# A nanobody against a ribonuclease P protein

The surface covered by this nanobody comprised a helix, the strands beside it and a positively charged loop. It belonged to the ribonuclease P protein component of an unclassified Flavobacteriaceae bacterium, possibly to just one domain. Structures and binding changes alike came from a computational model, and none was measured.

Target sequence: MFSLPKLFRLKNENQIKLLFDKGKTITYGGITLKYLQTNDELKVGFSAPKRRFPKAVLRNKIKRRMRESFRLQYREILGVDFKGLGYFIFTSKKEVKTSDVHRTFTNILTKWKNSEA

Starting nanobody: QVQLVETGGGLVQTGGSLRLSCKASGRDIDKYKIGWFRQAPGKERDFVAKILVLFGITTYADSVKGRFTISRDNASNMVYLLMNNLKPEDTAVYYCAAANEFENGITDAEKYKYWGQGTQVTVSS

Predicted structure:
């Protein structure tokens, strides 16, 4: 319950390599999701590239907003038993509002869920 | 819009070492991954190594694992290939190449849009 973010962390190098070599891509609203179905419980990661956002404070703000939007919506949209690997990369060239990130995640998570049908 | 320049090639004896460098420049270079390929006489271009810059995760062809090391300078657009324990079969023109950062199948040369001119590596027996 209170430790949900730790359960969702995608950190394993082999899983990241597999995801980026074999995964599929959804791009919407300045965010790109790499995703792959696996037999393991859901693992996700979030990135704001240094090459576009050199200041760490801004990168951390962007990552926090993405993580927050995912946390608020994933159970309703993906379901509690959803399995797979995902990595969300902020690809917009400018900072965006929290409400825009939420709307973007609604669309991306819906597309991800539908890709399994 | 991306320019790639390889340096560091040359003639070396079996068992020797070389370090290849690839300088990437141009507009929007941050949208690309960079990898190394090689082409031996009479053969197609073969994958050698790549690095997922965002994570620092490396991938090598089986023929070079344990002997070659790909790396990147954090402050620049330089990518290196350190080649140790060279063998005559490593003789080839070595290319650095760039592909879109989200492109799958990154070991396939046809997925790479931009290529350097190549640098010759010759390993004498």
């Amino acid at each position: 319950m209170f430790s949900l973010p730790k359960l969702f962390r995608l950190k394993n190098e082999n899983q990241i390599k597999l995801l980026f070599d074999k995964g599929k891509t959804i791009t919407y609203g300045g965010i790109t999701l790499k995703y792959l179905q696996t037999n393991d419980e859901l693992k996700v990661g979030f990135s704001a590239p240094k090459r576009r956002f050199p200041k760490a404070v801004l990168r951390n703000k962007i990552k926090r907003r993405m993580r927050e939007s995912f946390r608020l919506q994933y159970r309703e949209i993906l379901g509690v038993d959803f399995k797979g690997l995902g990595y969300f990369i902020f690809t917009s060239k400018k900072e965006v509002k929290t409400s825009d990130v939420h709307r973007t995640f609604t669309n991306i998570l819906t597309k991800w869920k539908n890709s399994e049908a | 819009q991306v320019q790639l320049v390889e340096t560091g090639g040359g003639l070396v004896q079996t068992g020797g070492s070389l370090r290849l460098s690839c300088k990437a420049s141009g507009r929007d270079i941050d949208k690309y991954k960079i990898g190394w390929f090689r082409q031996a006489p009479g053969k197609e271009r073969d994958f050698v190594a790549k690095i997922l810059v965002l994570f620092g995760i490396t991938t090598y062809a089986d023929s070079v694992k344990g002997r070659f090391t790909i790396s990147r300078d954090n402050a620049s657009n330089m990518v290196y290939l350190l080649m140790n324990n060279l063998k005559p079969e490593d003789t080839a023109v070595y290319y650095c190449a760039a592909a879109n950062e989200f492109e799958n199948g990154i070991t396939d040369a046809e997925k790479y849009k931009y290529w350097g001119q190549g640098t010759q590596v010759t390993v004498s027996s």

Residues are numbered sequentially along each chain, without an antibody numbering scheme. All substitutions were in the binder, and each step was made from and compared with the current lead, the best design up to that point.

## The helix and neighbouring strands

Under the first variant, E101I in CDR3, interaction with the target was predicted to be strongly favoured. The binder's Glu101 had formed a salt bridge with target Arg51, whereas isoleucine lay against target Phe20. Binder Lys33 also gained a hydrogen bond to the Phe20 backbone, while binder Asp30 lost its backbone hydrogen bond to Arg51. Covering an aromatic ring was probably worth more than an exposed charge pair. This variant became the current lead.

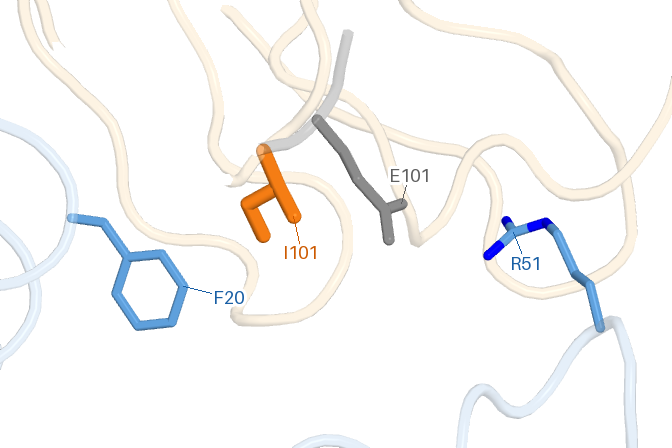
E101I beside target Phe20 and Arg51, with the old side chain gray, the new one orange and target residues blue. The close-ups each come from a single predicted structure, whose polar contacts are dashed; the discussion ignores those that don't recur across predictions.

The model's guess was that I57K, in CDR2, weakened binding greatly. Isoleucine had rested against Glu13, Ile16 and Lys17 of the target helix. The lysine variant could not be placed reliably, so its contacts were unknown, though a positive charge near Lys17 may have been unwelcome.

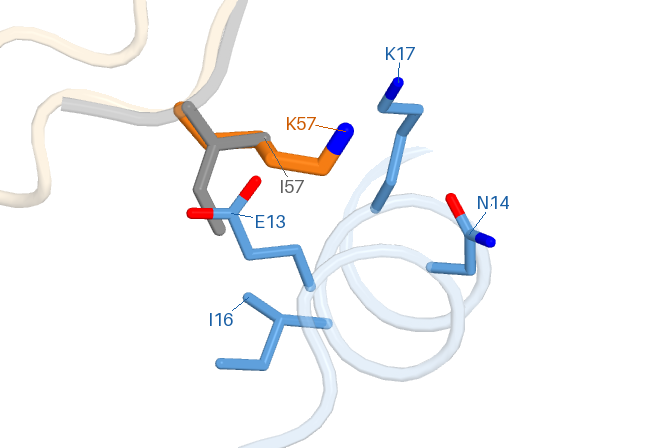
I57K laid onto the earlier design's pose, near target Glu13, Asn14, Ile16 and Lys17.

With L52I/I106T, the binder was predicted to grip the target better. Position 52 in CDR2 only grazed target Phe20 before and after, while position 106 in CDR3 eased away from target Asp21. Removing a greasy group from beside a carboxylate may have helped, but neither substitution was tested alone. Both joined the current lead.

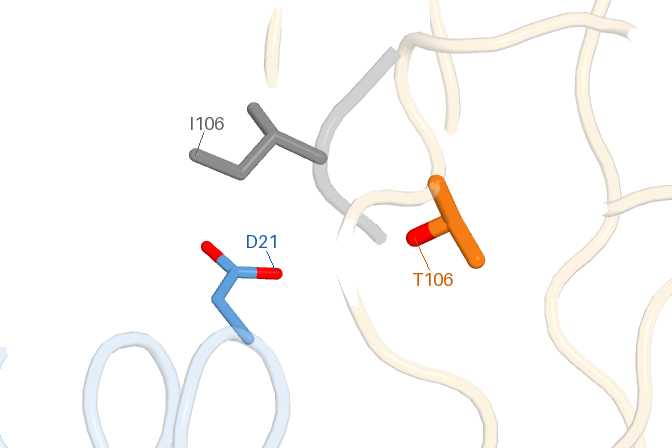
I106T near target Asp21, with the old binder laid onto the new pose.

Under L54Q, in CDR2, the computed interaction was essentially unaffected. Leucine's contact with target Ile89 gave way to a hydrogen bond from glutamine to target Ser47, apparently an even trade. The lead kept leucine.

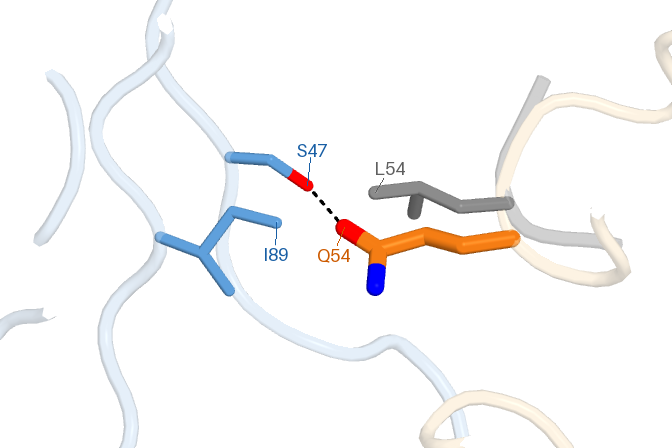
L54Q with target Ser47 and Ile89.

The prediction for K33Y/I101V was much weaker binding. In CDR1, Tyr33 kept the hydrogen bond to the target's Phe20 backbone but lacked lysine's salt bridge with target Asp21. Binder Val101 still met Phe20 and, like binder Glu103, gained a backbone hydrogen bond to target Lys34, but binder Phe102 lost Phe20. The missing salt bridge was a plausible cause, although the smaller valine could have contributed.

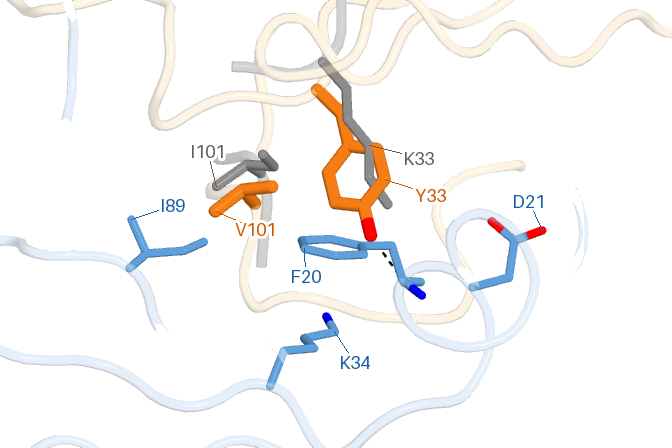
K33Y/I101V with target Phe20, Asp21, Lys34 and Ile89.

## The basic loop and the ends of the helix

With D28N, in CDR1, the modelled grip stayed about the same. Aspartate had only skirted target Arg51 and Arg52; asparagine settled against Arg51, and binder Lys31 no longer sat near the like charge of Arg52. These small shifts brought no evident benefit, and Asp28 stayed.

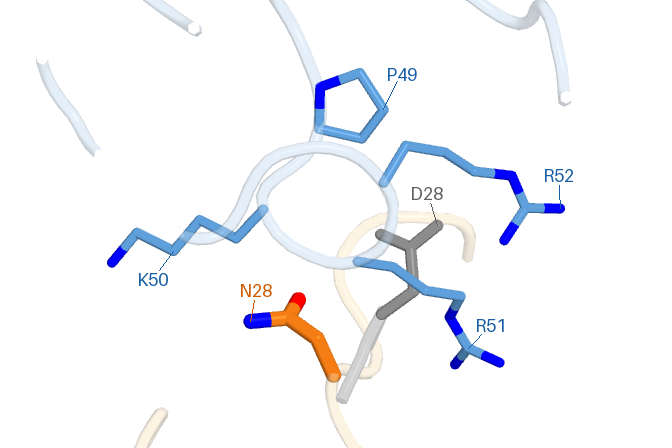
D28N beside target Pro49, Lys50, Arg51 and Arg52.

Under I57P, interaction was predicted to be disfavoured. Proline still touched target Glu13 and Lys17 but no longer reached Ile16. New contacts elsewhere, from binder Lys33, Phe55 and Ser76 to target Phe20, Ile89 and Arg51 respectively, did not compensate. Together with the lysine result, this suggested that position 57 needed a nonpolar side chain with enough reach.

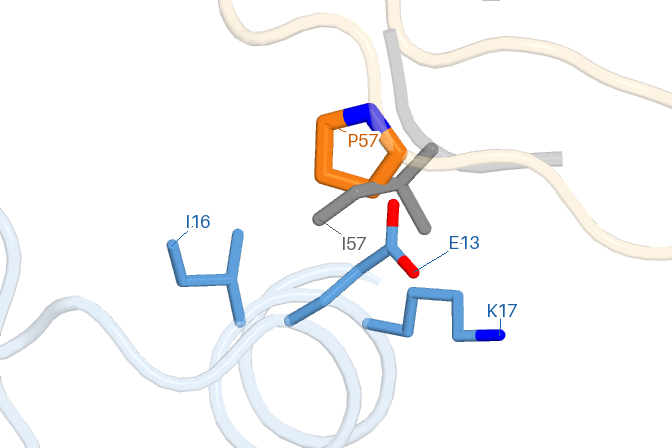
I57P against target Glu13, Ile16 and Lys17.

The model expected N104L, in CDR3, to weaken binding sharply. Asparagine had nestled against target Asp21 and Lys22, hydrogen bonding to the target's Gly23 backbone and Lys34. Leucine, similar in size but without a polar amide, kept only the Lys22 contact. Binder Phe102 also lost side-chain contact with Lys34, and binder Gly105 its backbone bond to Asp21, so Asn104 seemed to anchor this stretch of CDR3.

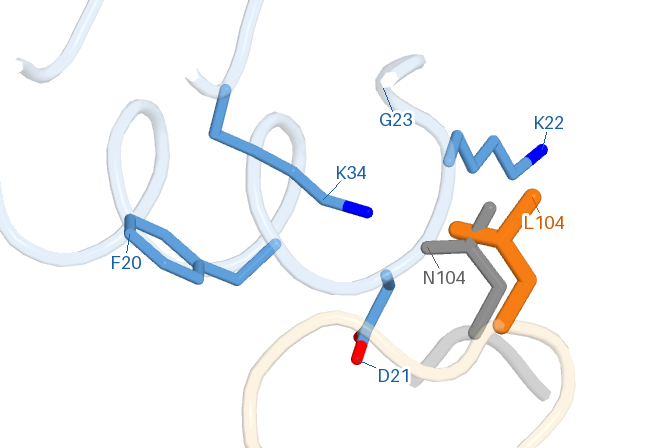
N104L among target Phe20, Asp21, Lys22, Gly23 and Lys34.

With K31L, in CDR1, the binder was predicted to hold the target more tightly. Lysine had sat close to the positive charge of target Arg52, whereas leucine leaned on target Pro49. Binder Asp30 also gained contacts with Pro49 and Arg51, including a hydrogen bond to the Arg51 backbone. Replacing repulsion with a nonpolar contact probably let the two loops fit more closely. The substitution entered the current lead.

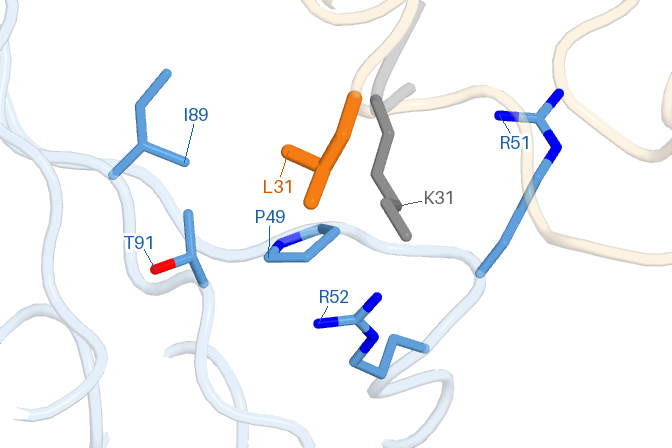
K31L with target Pro49, Arg51, Arg52, Ile89 and Thr91.

## Around target Phe20 and Asp21

Under K33P, the computed interaction was strongly disfavoured. Proline made no lasting target contact, giving up both the Asp21 salt bridge and the Phe20 backbone bond. Binder Asp30 lost target Pro49, and binder Phe102 lost Phe20 and its backbone bond to target Lys34, despite gains at binder positions 52, 101 and 103. This single substitution supported a role for lysine's charge, although proline may also have distorted the backbone.

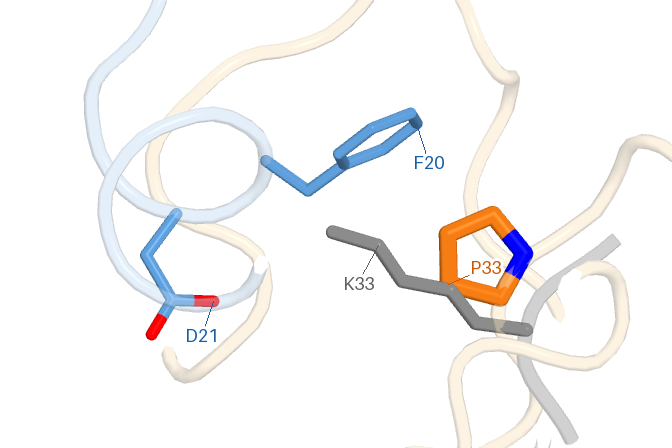
K33P near target Phe20 and Asp21.

The forecast for F102N/N104P was a large loss of binding. The binder's phenylalanine had spread across target Phe20, Thr25, Thr32, Lys34, Ile89 and Thr91. Asn102 lay against Thr25 alone, with backbone hydrogen bonds to Thr25 and Lys34, while Pro104 lost its predecessor's hydrogen bonds and merely brushed the surface. Either loss could have been costly.

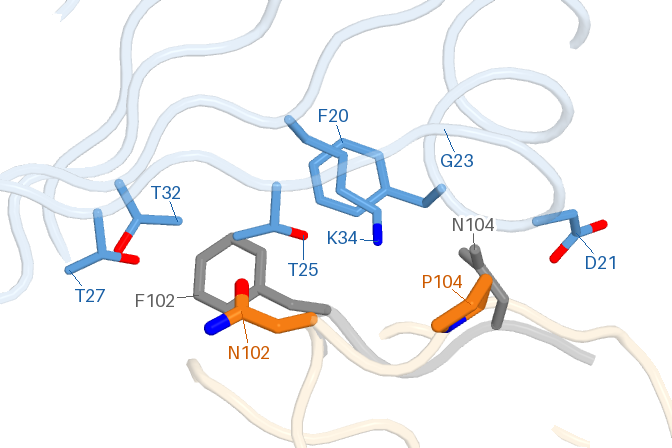
F102N/N104P with target Phe20, Asp21, Gly23, Thr25, Thr27, Thr32 and Lys34.

With K33H/N104Y, the predicted grip was far worse. His33 kept no stable target contact, and Tyr104 only skimmed the site where asparagine had hydrogen bonded. Binder Phe102 also drew away from target Phe20 and Lys34. Neither ring reproduced the polar contacts it replaced, though their separate costs were unresolved.

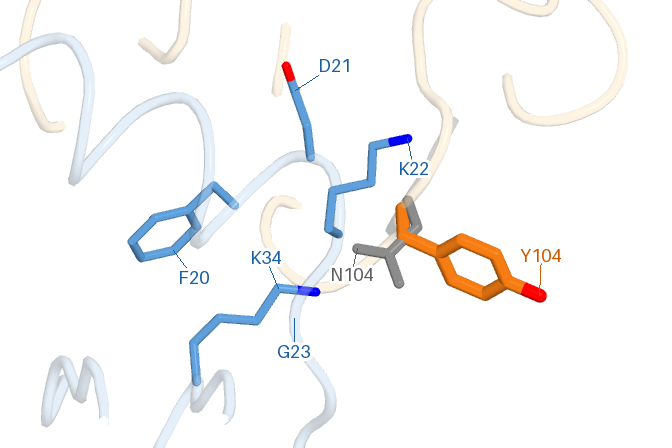
N104Y near target Phe20, Asp21, Lys22, Gly23 and Lys34.

## The rim and the strand surface

Under R27Q/I29D, in CDR1, interaction was predicted to be largely unaffected. Gln27 removed a positive charge near target Lys93 but found no regular partner. Position 29 moved from target Arg51 to a salt bridge with target Arg52, while binder Asp30 lost its salt bridge and backbone-directed hydrogen bond with Arg51. Binder Leu31 and Asn77 gained contacts with target Ile89 and Arg51 respectively. Gains and losses appeared to cancel, and the lead stood.

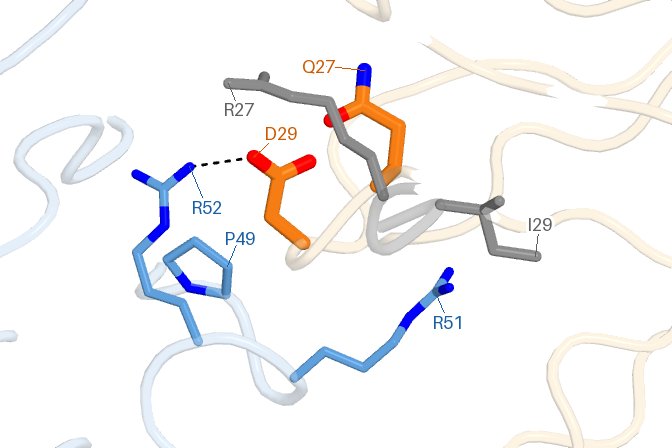
R27Q/I29D with target Pro49, Arg51 and Arg52, the old binder laid onto the new pose.

The model's guess was that I52V/G105N left binding much as it was. Val52 lost isoleucine's faint contact with target Phe20. Asn105 kept glycine's backbone bond to target Asp21 and added hydrogen bonds to Asp21 and target Lys22, perhaps worth little where water could compete. Neither substitution was kept.

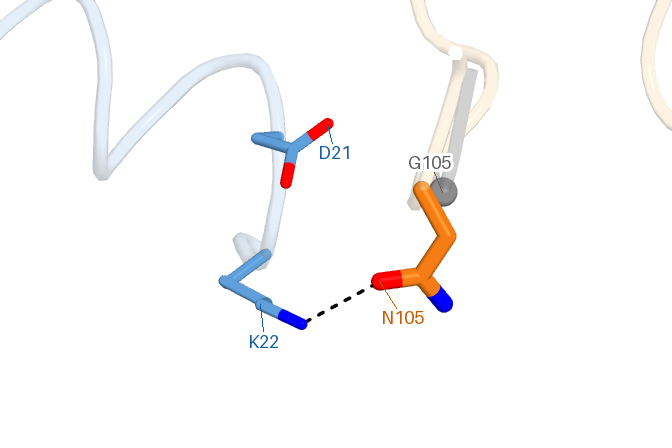
G105N beside target Asp21 and Lys22.

With F55W, in CDR2, the expected grip hardly changed. Tryptophan preserved phenylalanine's contacts with target Ile16, Phe20 and Tyr87, reached Ile89 and hydrogen bonded to Tyr87. The contacts did not explain why these additions brought no gain, and Phe55 remained.

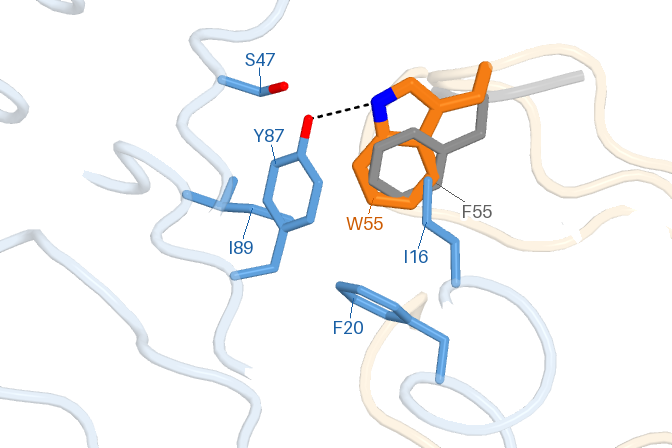
F55W among target Ile16, Phe20, Ser47, Tyr87 and Ile89.

Under L54N, the computed interaction was about the same. Like glutamine earlier, asparagine exchanged contact with target Ile89 for a hydrogen bond to target Ser47, suggesting that either chemistry suited this position. Leu54 stayed.

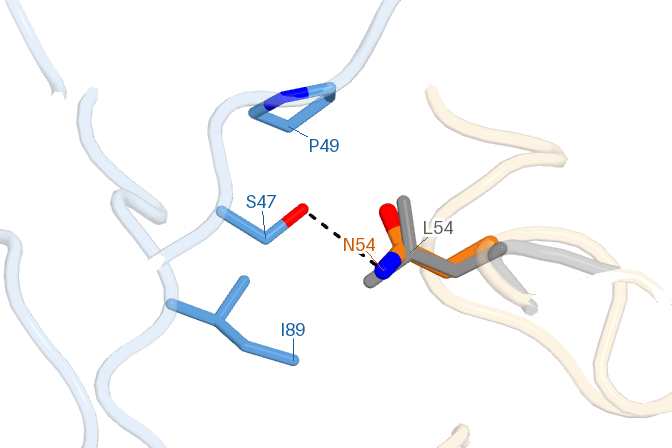
L54N with target Ser47, Pro49 and Ile89.

## What this target wants from a binder

The best design carried K31L/L52I/E101I/I106T. It was predicted to bind far better than the start, with a confidently modelled interface.

Final nanobody: QVQLVETGGGLVQTGGSLRLSCKASGRDIDLYKIGWFRQAPGKERDFVAKIIVLFGITTYADSVKGRFTISRDNASNMVYLLMNNLKPEDTAVYYCAAANIFENGTTDAEKYKYWGQGTQVTVSS

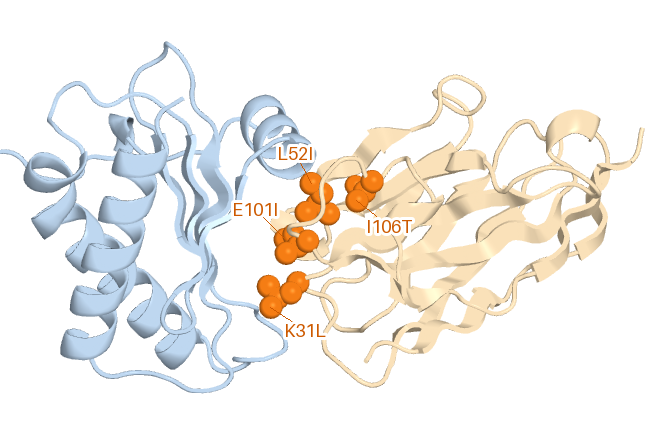
The whole final complex, with the target pale blue, the binder pale orange and side chains that differ from the start as orange spheres.

The predictions favoured nonpolar cover for the target's helix and strands: binder Ile101 on Phe20, Ile57 reaching Ile16, and either tested aromatic at binder position 55. Binder Phe102 spanned a broad patch, although its importance was never isolated.

Beside that patch, they favoured specific polar partners, with binder Lys33 pairing with target Asp21 and binder Asn104 hydrogen bonding around target Gly23 and Lys34. At the basic loop, they preferred leucine to lysine at binder position 31, alongside binder Asp30 paired with target Arg51. Ile52 and Thr106 were supported only as a pair.

The predictions argued against lysine or proline at binder position 57 and against replacing Lys33 or Asn104. Binder position 54 tolerated leucine or an amide, and extra hydrogen bonds at the rim brought no clear predicted gain.